The target was ATP-dependent Clp protease proteolytic subunit 1 from Mycobacterium tuberculosis.

Target sequence: MSQVTDMRSNSQGLSLTDSVYERLLSERIIFLGSEVNDEIANRLCAQILLLAAEDASKDISLYINSPGGSISAGMAIYDTMVLAPCDIATYAMGMAASMGEFLLAAGTKGKRYALPHARILMHQPLGGVTGSAADIAIQAEQFAVIKKEMFRLNAEFTGQPIERIEADSDRDRWFTAAEALEYGFVDHIITRAHVNGEAQ

Starting nanobody, numbered sequentially along the chain: DVQLVESGGGLVQAGGSLRLSCAASGFTISDYSTYWGRQAPGKGREWVSGISGRGGRIYYADSVKGRFTISRDNAKNTLYLQMNNLKPEDTALYYCARLGRPGEGQYYWGQGTQVTVSS

A model of the two together, with the target as the first chain:
Amino acid sequence: MSQVTDMRSNSQGLSLTDSVYERLLSERIIFLGSEVNDEIANRLCAQILLLAAEDASKDISLYINSPGGSISAGMAIYDTMVLAPCDIATYAMGMAASMGEFLLAAGTKGKRYALPHARILMHQPLGGVTGSAADIAIQAEQFAVIKKEMFRLNAEFTGQPIERIEADSDRDRWFTAAEALEYGFVDHIITRAHVNGEAQ
Amino acid sequence: DVQLVESGGGLVQAGGSLRLSCAASGFTISDYSTYWGRQAPGKGREWVSGISGRGGRIYYADSVKGRFTISRDNAKNTLYLQMNNLKPEDTALYYCARLGRPGEGQYYWGQGTQVTVSS
């Protein structure tokens, strides 16, 4: 095995034991356990598509422990979740922040969960700008479009009006599992494992 | 075309109850977040309650928690607001709204139904 492959596998933390994750994938359990980037998004999208092709009627369980990351990568995961004919159950463990919170709340209605000590952060999209003045103006316009769409989707996911989502997104506010349930990010707080309790 | 038609408003004494209805057409009500809002004379608009399309999550403003109940009947494609223990400050034009989709406005609005609570 090449040293580069070993280093990437170990540094990503998602391949600590390939047999464990392969076994969990066969049980339709997938993980967002890192920052959201294109590589992670493509892997999760491929896993969702694979599981949907294997059985379109059984739930997929997505466990989320993520600080967020790339908006475009996160939107790719979201669009694939919507495309899939399967219900997607989402589970917050440890942290679901920014795009992690977005994907948590985007789970199938009634099947969005938080573990008891998970922390959830809703944060308005922020973007750095680079390049010429023209590049900055283009980026600002695209960021405004994306920001408006994400507020609207969060209103759909939580049942909160857009104006409340906007107001609550202005600062780094952390939600406990109980607060996330009340606000509408999740449907249940889960205190016992249900690995074999989900539909197959 | 999307249409939202409110009914059930009227004059009621303080402590009384009313049930508002919002008949929806042009869309399936369970597919969208829908809301009740109100506007009292001389005041801005205020959201009262909402129910999400996904998960059926329910929002209430603090001023109405425990007194108002939002619900929907998917077979009749109708949103309801049960208002109990009404107070004079609940006097307002009550309207329903549906969350817009990409490329649409933020909300589709009904025209409203007047609720007047007398002491």

All structures and binding effects described here, however plausible, were computed rather than measured.

## Trial 1

Y59L/L99H/P102H brought a decline in predicted affinity from the starting design, which remained the parent (the best design so far). In the parent, Tyr59 of CDR2 lay against target Gln160, Pro161 and Arg164. In CDR3, Leu99 sat among target Arg152, Ala155, Glu156 and Ile162, and Pro102 also met Arg152. The variant could not be placed reliably. A polar histidine may have fitted the leucine's niche poorly, but no mutation was tested alone.

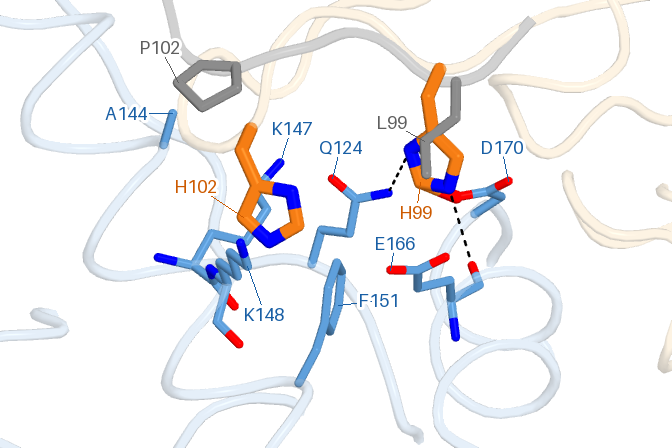
P102H and L99H near target Lys147, Phe151 and Glu166, with the parent overlaid on the new pose (old side chains gray, new orange, target residues blue). Each close-up shows one of several predicted models, with close polar atoms joined by dashes; the description keeps to bonds found in a majority of the models.

## Trial 2

Between R54G/L99T/Y107F and the parent, the predicted binding advantage lay with the parent. Binder Arg54 had hydrogen-bonded to the backbone of target Ala106 and Gly107, and binder Tyr107 to target Glu163 and the Ile162 backbone. Glycine has no side chain, phenylalanine lacks the tyrosine hydroxyl, and threonine offers less nonpolar surface than leucine. Any of these losses could explain why no dependable binding mode emerged.

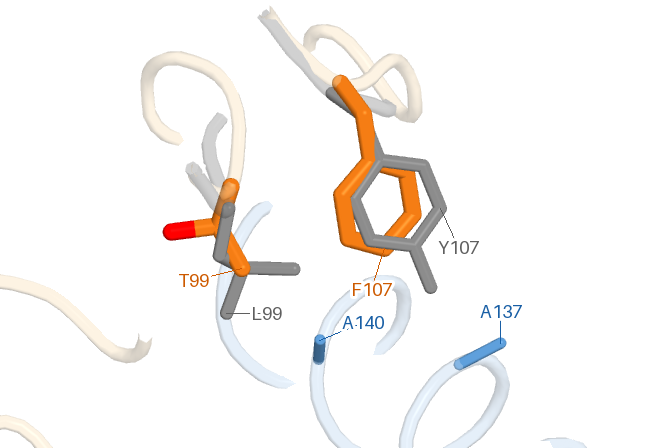
L99T and Y107F near target Ala137 and Ala140, with the parent overlaid on the new pose.

## Trial 3

The R54G/R101E/P102Y/Y107F mutations compromised predicted affinity. Besides repeating two earlier changes, they reversed the charge of binder Arg101, which only grazed target Arg152, and enlarged its neighbour Pro102. The variant's position was uncertain, so contacts could not apportion the loss.

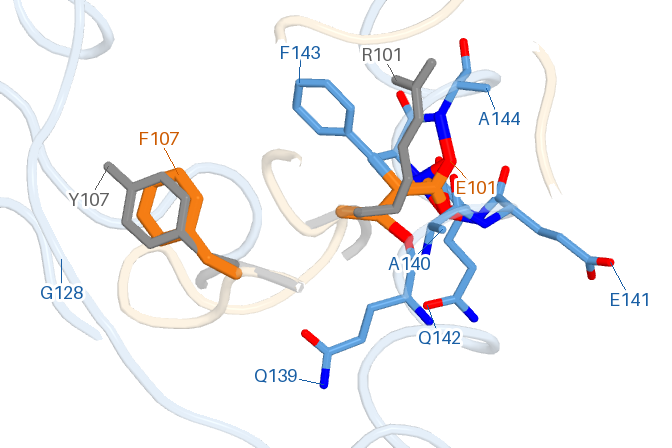
R101E and Y107F near target Gln139, Glu141 and Phe143, with the parent overlaid on the new pose.

## Trial 4

With S52N/R57N/P102Y, modelled binding improved, and the variant became the parent. Binder Arg57 had held its positive charge close to target Arg112, whereas neutral Asn57 hydrogen-bonded to that arginine and rested against target Thr158 and Gly184. Binder Asn52 reached the backbone of target Phe157 with a hydrogen bond that serine had not made. In CDR3, Tyr102 exchanged the proline's contact with target Arg152 for the helical surface at Val145 and Glu149. Relief of repulsion, polar pairing and aromatic packing may all have contributed.

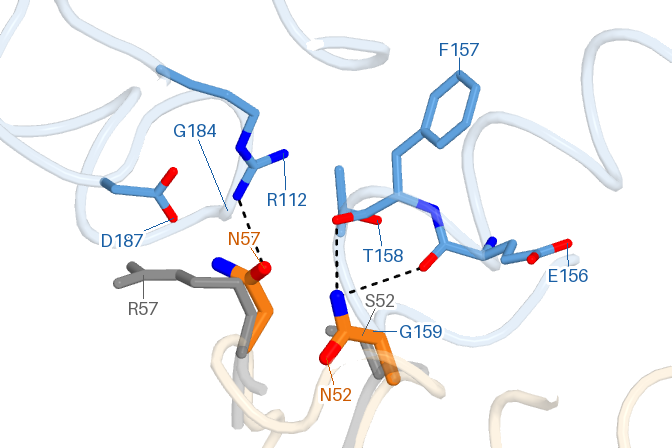
R57N and S52N beside target Arg112, Phe157, Thr158 and Gly184.

## Trial 5

Y35F/R101Y produced a decline in predicted affinity from the new parent. Tyr35 of CDR1 had hydrogen-bonded to the backbone of target Gln160; phenylalanine lay against Gln160 and Pro161 but could not supply that bond. Binder Tyr59 also lost contact with Gln160. Because binder residue 101 only brushed target Arg152 in either form, the missing hydroxyl seemed the likelier cause, although it was not isolated.

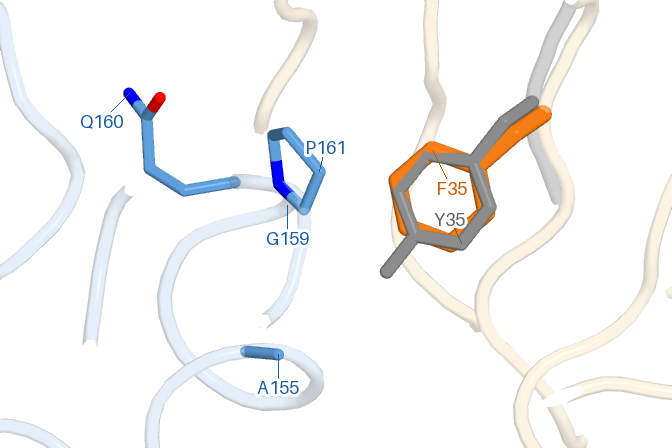
Y35F beside target Gln160 and Pro161.

## Trial 6

Set against R54G/L99T/Y102P/Y107I, the parent held a large advantage in computed binding. The mutations shortened binder Leu99 and removed the CDR3 tyrosines that had covered target Val145 and Glu149 on one side and Ile162 and Glu163 on the other. Binder Arg54, by then against target Lys109, was also lost. No convincing complex resulted, plausibly because so much contact surface disappeared at once.

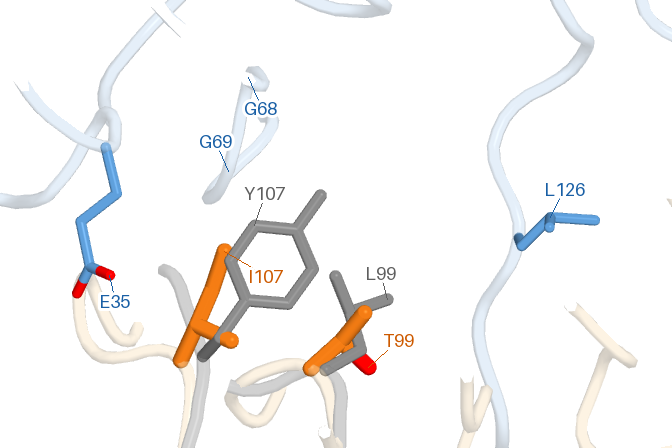
Y107I and L99T near target Glu35, Gly69 and Leu126, with the parent overlaid on the new pose.

## Trial 7

The L99E/G100Q mutations severely compromised predicted affinity and left the binding mode unresolved. In the parent's arrangement, binder Glu99 would bring a negative charge beside target Glu156 and the nonpolar Ala155 and Ile162. Binder Gly100 had hydrogen-bonded through its backbone to target Arg152, a close approach that glutamine might obstruct.

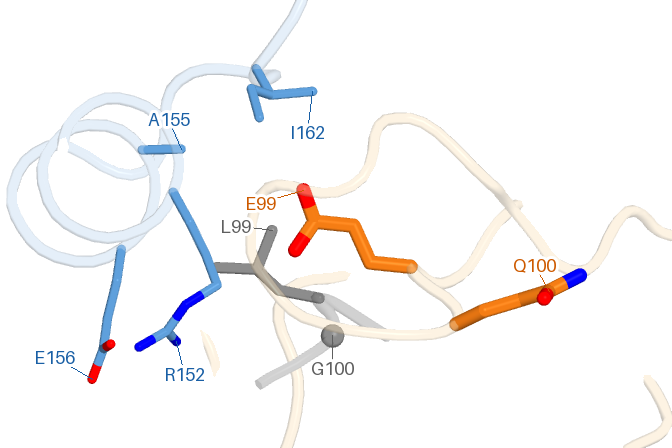
L99E and G100Q beside target Arg152, Ala155, Glu156 and Ile162.

## Trial 8

With S33H/N57Q/R101S, modelled binding deteriorated sharply, and the nanobody had no well-defined placement. Binder Ser33 had sat against target Glu156, where histidine may have been too bulky. Glutamine preserved the amide of binder Asn57, but its extra methylene could have misaligned the hydrogen bond to target Arg112. Binder Arg101 had little direct contact to lose.

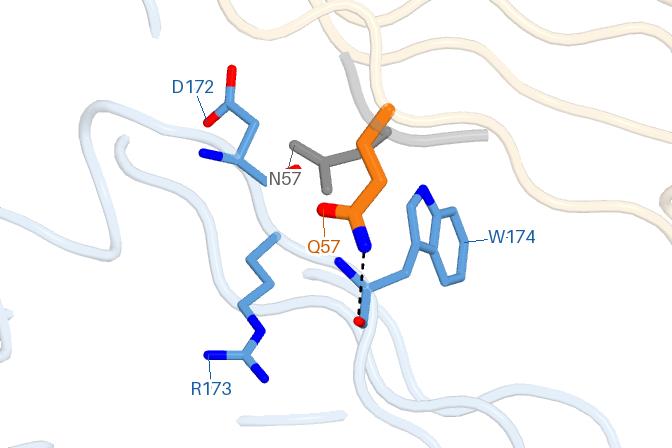
N57Q near target Asp172, Arg173 and Trp174, with the parent overlaid on the new pose.

## Trial 9

Q106G/Y107F gave a steep decline in predicted affinity from the parent. Both binder residues had leaned on target Ile162, and Tyr107 had hydrogen-bonded to its backbone and to target Glu163. The variant could not be docked with confidence. Removing the glutamine side chain and the tyrosine hydroxyl probably weakened this anchor, and glycine may also have loosened the loop.

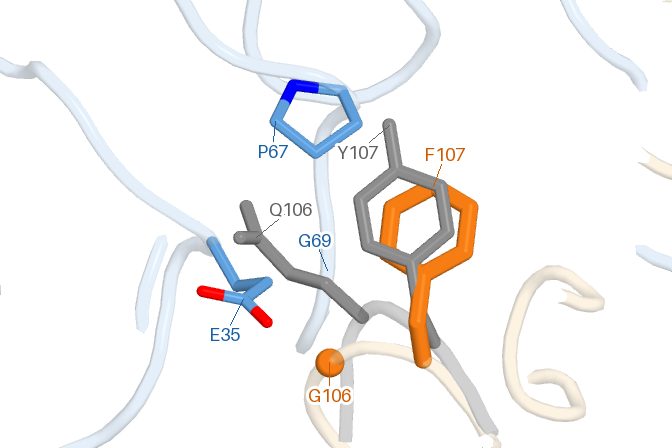
Y107F and Q106G near target Glu35, Pro67 and Gly69, with the parent overlaid on the new pose.

## Trial 10

Between Y32F/S33A and the parent, the predicted binding advantage went to the variant, and both CDR1 mutations were carried forward. Binder Ala33 kept the serine's contact with target Glu156 and added a hydrogen bond to it through its own backbone, as did binder Gly53. Binder Phe32 skimmed the same glutamate, whereas tyrosine had made no consistent contact. The pair may have let the binder's main chain settle more closely around Glu156.

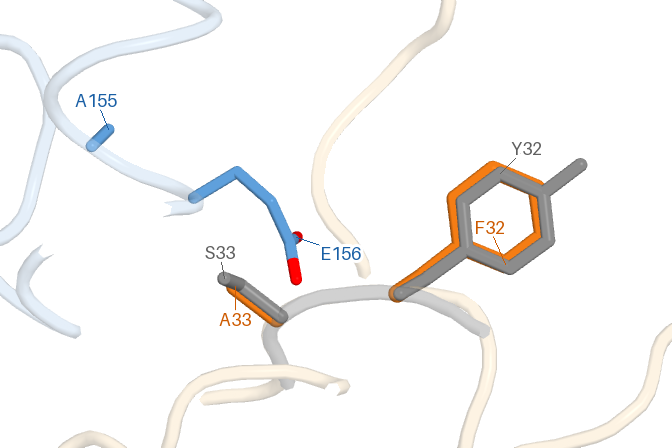
S33A and Y32F beside target Ala155 and Glu156.

## Trial 11

The G53S/R54G/Q106P mutations greatly compromised predicted affinity. In the parent, Gly53 had bonded to target Glu156, Arg54 to target Gly107 and Lys109, and Gln106 had lain against target Ile162. Proline restricts the backbone and could have distorted CDR3 beside Tyr107, but without a trustworthy structure its effect could not be separated from the CDR2 changes.

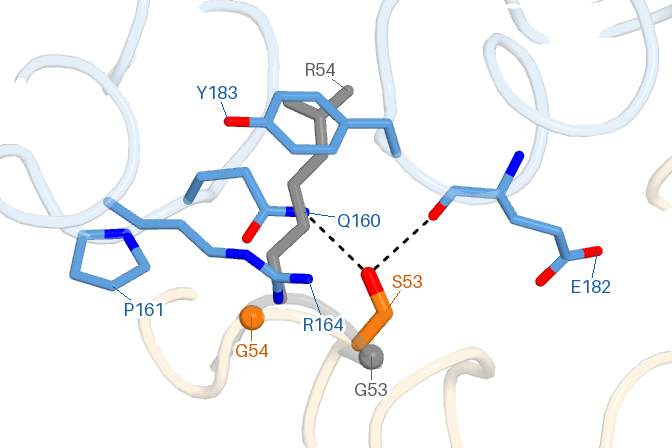
R54G and G53S near target Gln160, Arg164 and Tyr183, with the parent overlaid on the new pose.

## Trial 12

With G53S/I58T/Q106P, computed binding deteriorated markedly, again without a reliable orientation. Binder Arg54 was retained this time, so its removal was not needed for such a loss. Binder Ile58 had made only glancing contact with target Thr158, which directed suspicion toward the two repeated mutations.

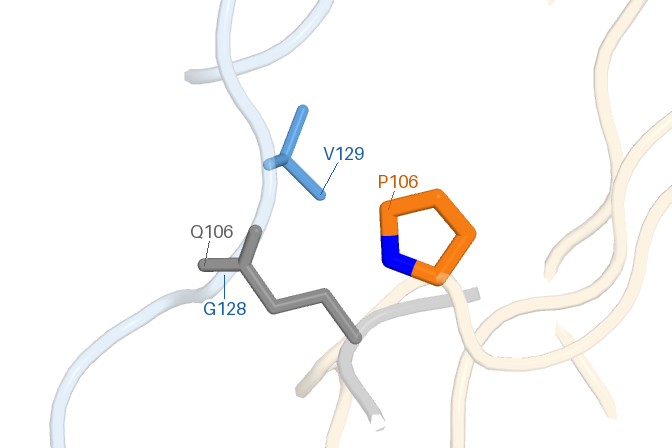
Q106P near target Gly128 and Val129, with the parent overlaid on the new pose.

## Trial 13

T34M/G53S/I58T/Q106P led to a large decline in predicted affinity. The added mutation affected binder Thr34, which had no persistent contact with the target. Methionine there did not rescue the other three changes, and the complex remained ill defined.

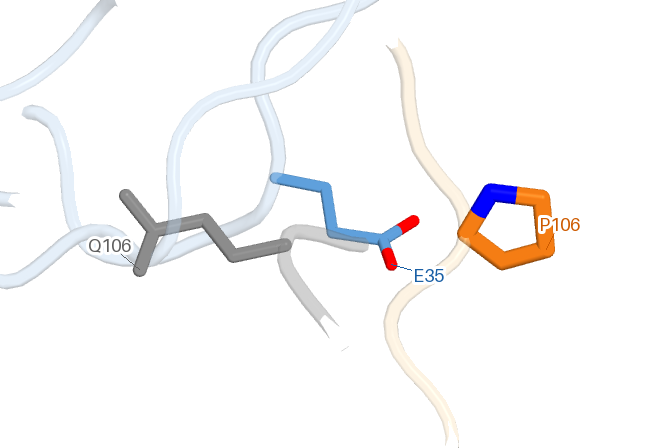
Q106P near target Glu35, with the parent overlaid on the new pose.

## Trial 14

Compared with G50H/G53R/R101Q/Y102H, the parent had a wide advantage in modelled binding. Binder Gly50 had lain just within reach of target Gly159, and binder Gly53 had bonded to target Glu156, so large side chains at these sites may have crowded the interface. Histidine could also have weakened the packing of binder residue 102 against target Val145. The variant's placement was too doubtful to test either idea.

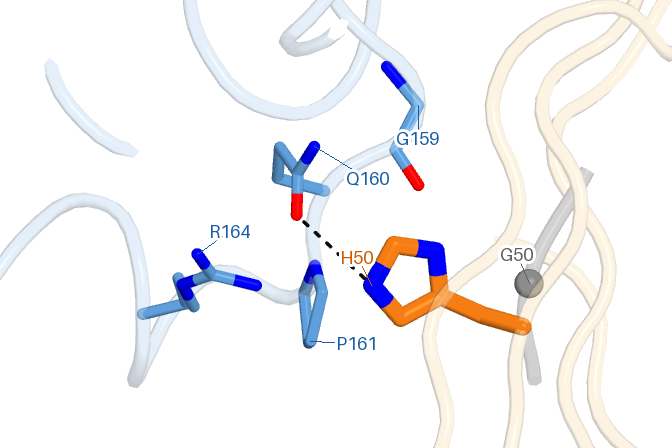
G50H beside target Gly159, Gln160, Pro161 and Arg164.

## Trial 15

The I29F/R54G/Q106P mutations strongly compromised expected affinity, and no credible pose was found. Binder Ile29 had lain outside the interface, while binder Arg54 had engaged target Gly107 and Lys109. Since Gly53 was intact, Q106P was the only mutation shared with all of trials 11 to 13.

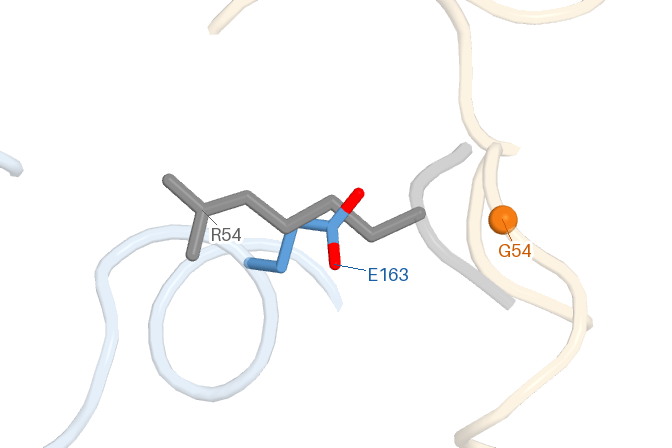
R54G near target Glu163, with the parent overlaid on the new pose.

## Trial 16

With I58T/Q106P, predicted binding deteriorated severely, and the orientation was again uncertain. Binder Ile58 had scarcely met the target, whereas Gln106 had contacted target Ile162 directly. Proline lacks a backbone amide hydrogen and may have displaced the adjacent Tyr107 as well, although a contribution from I58T could not be excluded.

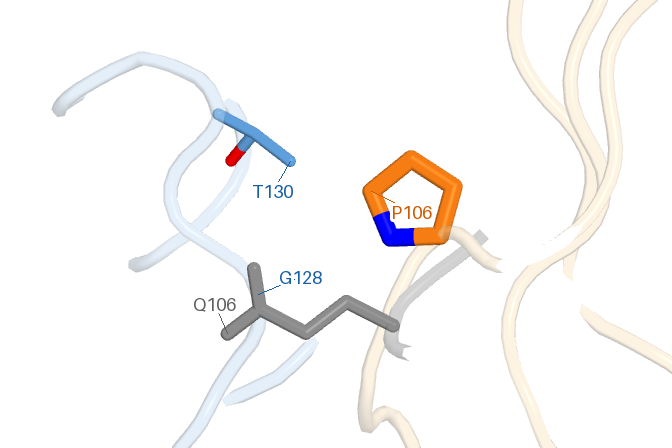
Q106P near target Gly128 and Thr130, with the parent overlaid on the new pose.

## Trial 17

Between R54G/I58T/Q106L and the parent, computed binding heavily favored the parent. The nanobody adopted a different pose, in which Leu106 lay against target Phe175, Glu182 and Tyr183 instead of Ile162. Binder Gly54 grazed target Arg171, and Thr58 made no lasting contact. Thus the earlier losses may have reflected a need for glutamine at position 106 as well as the rigidity of proline.

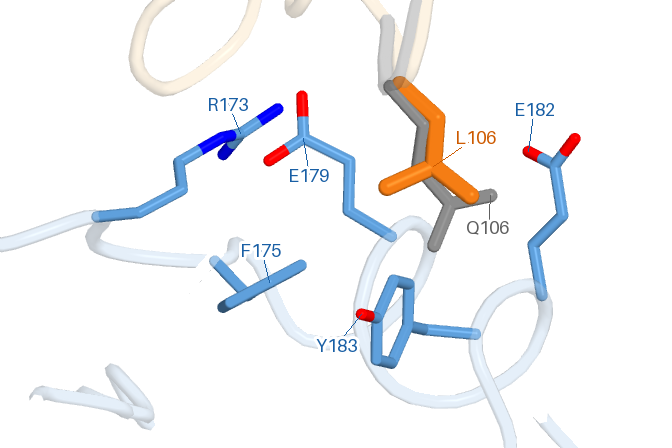
Q106L near target Phe175, Glu182 and Tyr183, with the parent overlaid on the new pose.

## Trial 18

Against N52S/N57R/Y102P, which reversed trial 4, the parent kept a large predicted binding advantage. Binder Ser52 lost the asparagine's hydrogen bonds to the backbone of target Glu156 and Phe157. Binder Arg57 gained a bond to the target Leu181 backbone but again faced the like charge of Arg112, and binder Pro102 did not reach target Val145. Binder Ala33 and Gly53 also lost their bonds to Glu156, which instead formed a salt bridge with binder Arg54. The contacts gained in trial 10 therefore appeared to depend on the earlier mutations.

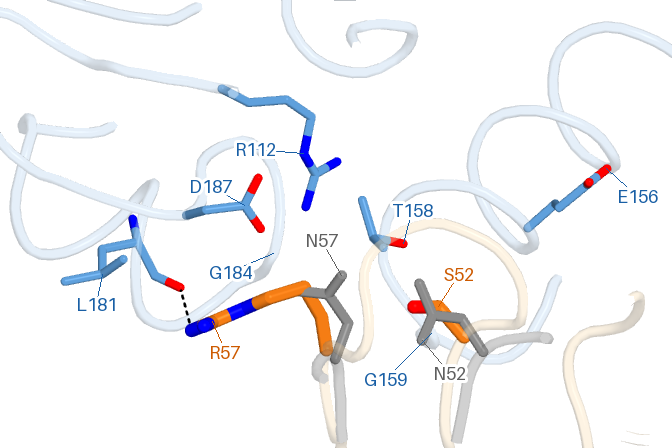
N57R and N52S beside target Arg112, Glu156, Thr158 and Leu181.

## Trial 19

The I29F/G53S/R54G/I58T mutations boosted predicted affinity and were all retained. Binder Ser53 kept the backbone hydrogen bond to target Glu156 and added another through its hydroxyl, while binder Asn57 regained contact with target Gly184. These gains may have outweighed the loss of binder Arg54's contacts and of the bond from binder Asn52 to the Glu156 backbone. The binder's Phe29 stayed off the interface and its Thr58 remained marginal, so contacts explained no benefit from either. Each of these mutations had appeared in poorer variants alongside a replacement of Gln106, which further implicated that position in those losses.

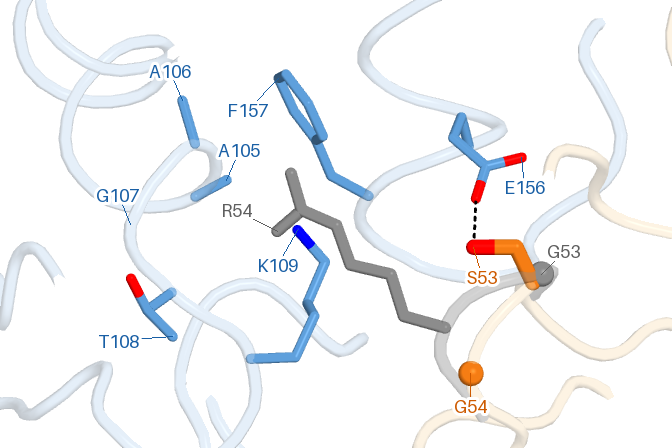
R54G and G53S beside target Gly107, Lys109 and Glu156.

## What the predictions favor

The variant from trial 19 was the best overall. It was predicted to bind far better than the starting design, although its interface was modelled with only moderate confidence. It carried I29F/Y32F/S33A/S52N/G53S/R54G/R57N/I58T/P102Y.

Final sequence: DVQLVESGGGLVQAGGSLRLSCAASGFTFSDFATYWGRQAPGKGREWVSGINSGGGNTYYADSVKGRFTISRDNAKNTLYLQMNNLKPEDTALYYCARLGRYGEGQYYWGQGTQVTVSS

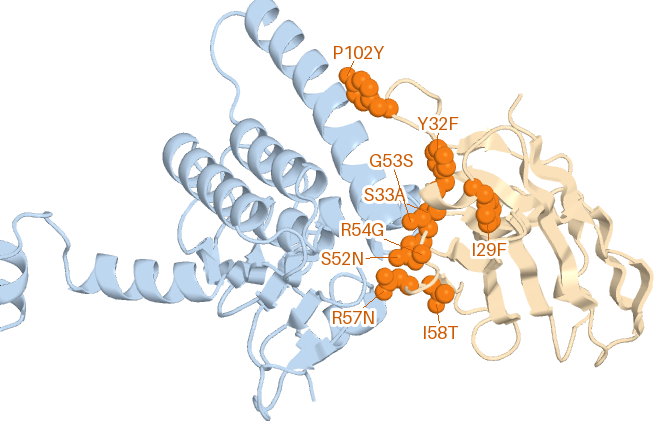
The final complex, with the target pale blue, the binder pale orange and side chains that differ from the start as orange spheres.

Because mutations were always combined, preferences at single positions remain inferences. The predictions favor small binder residues around target Glu156: alanine at 33 and serine at 53 offered backbone hydrogen bonds, with the serine adding its hydroxyl. They also favor asparagine at binder positions 52 and 57, the latter giving target Arg112 a short, neutral partner.

In CDR3, the preferred arrangement has nonpolar Leu99 against target Ala155 and Ile162, Gly100 bonded to target Arg152, and aromatic Tyr102 over target Val145 and Glu149. Binder Gln106 and Tyr107 hold target Ile162, with the tyrosine also bonding to Glu163. The binder's Tyr35, Trp47 and Tyr59 surround target Pro161 with aromatic rings, and the hydroxyls at 35 and 107 appear worth keeping. Binder Arg54, by contrast, was dispensable in the final combination.

The predictions disfavor a positive charge at binder position 57, polar or charged replacements for Leu99, bulky residues at 33, 50, 53 or 100, and replacement of Gln106 by proline, glycine or leucine.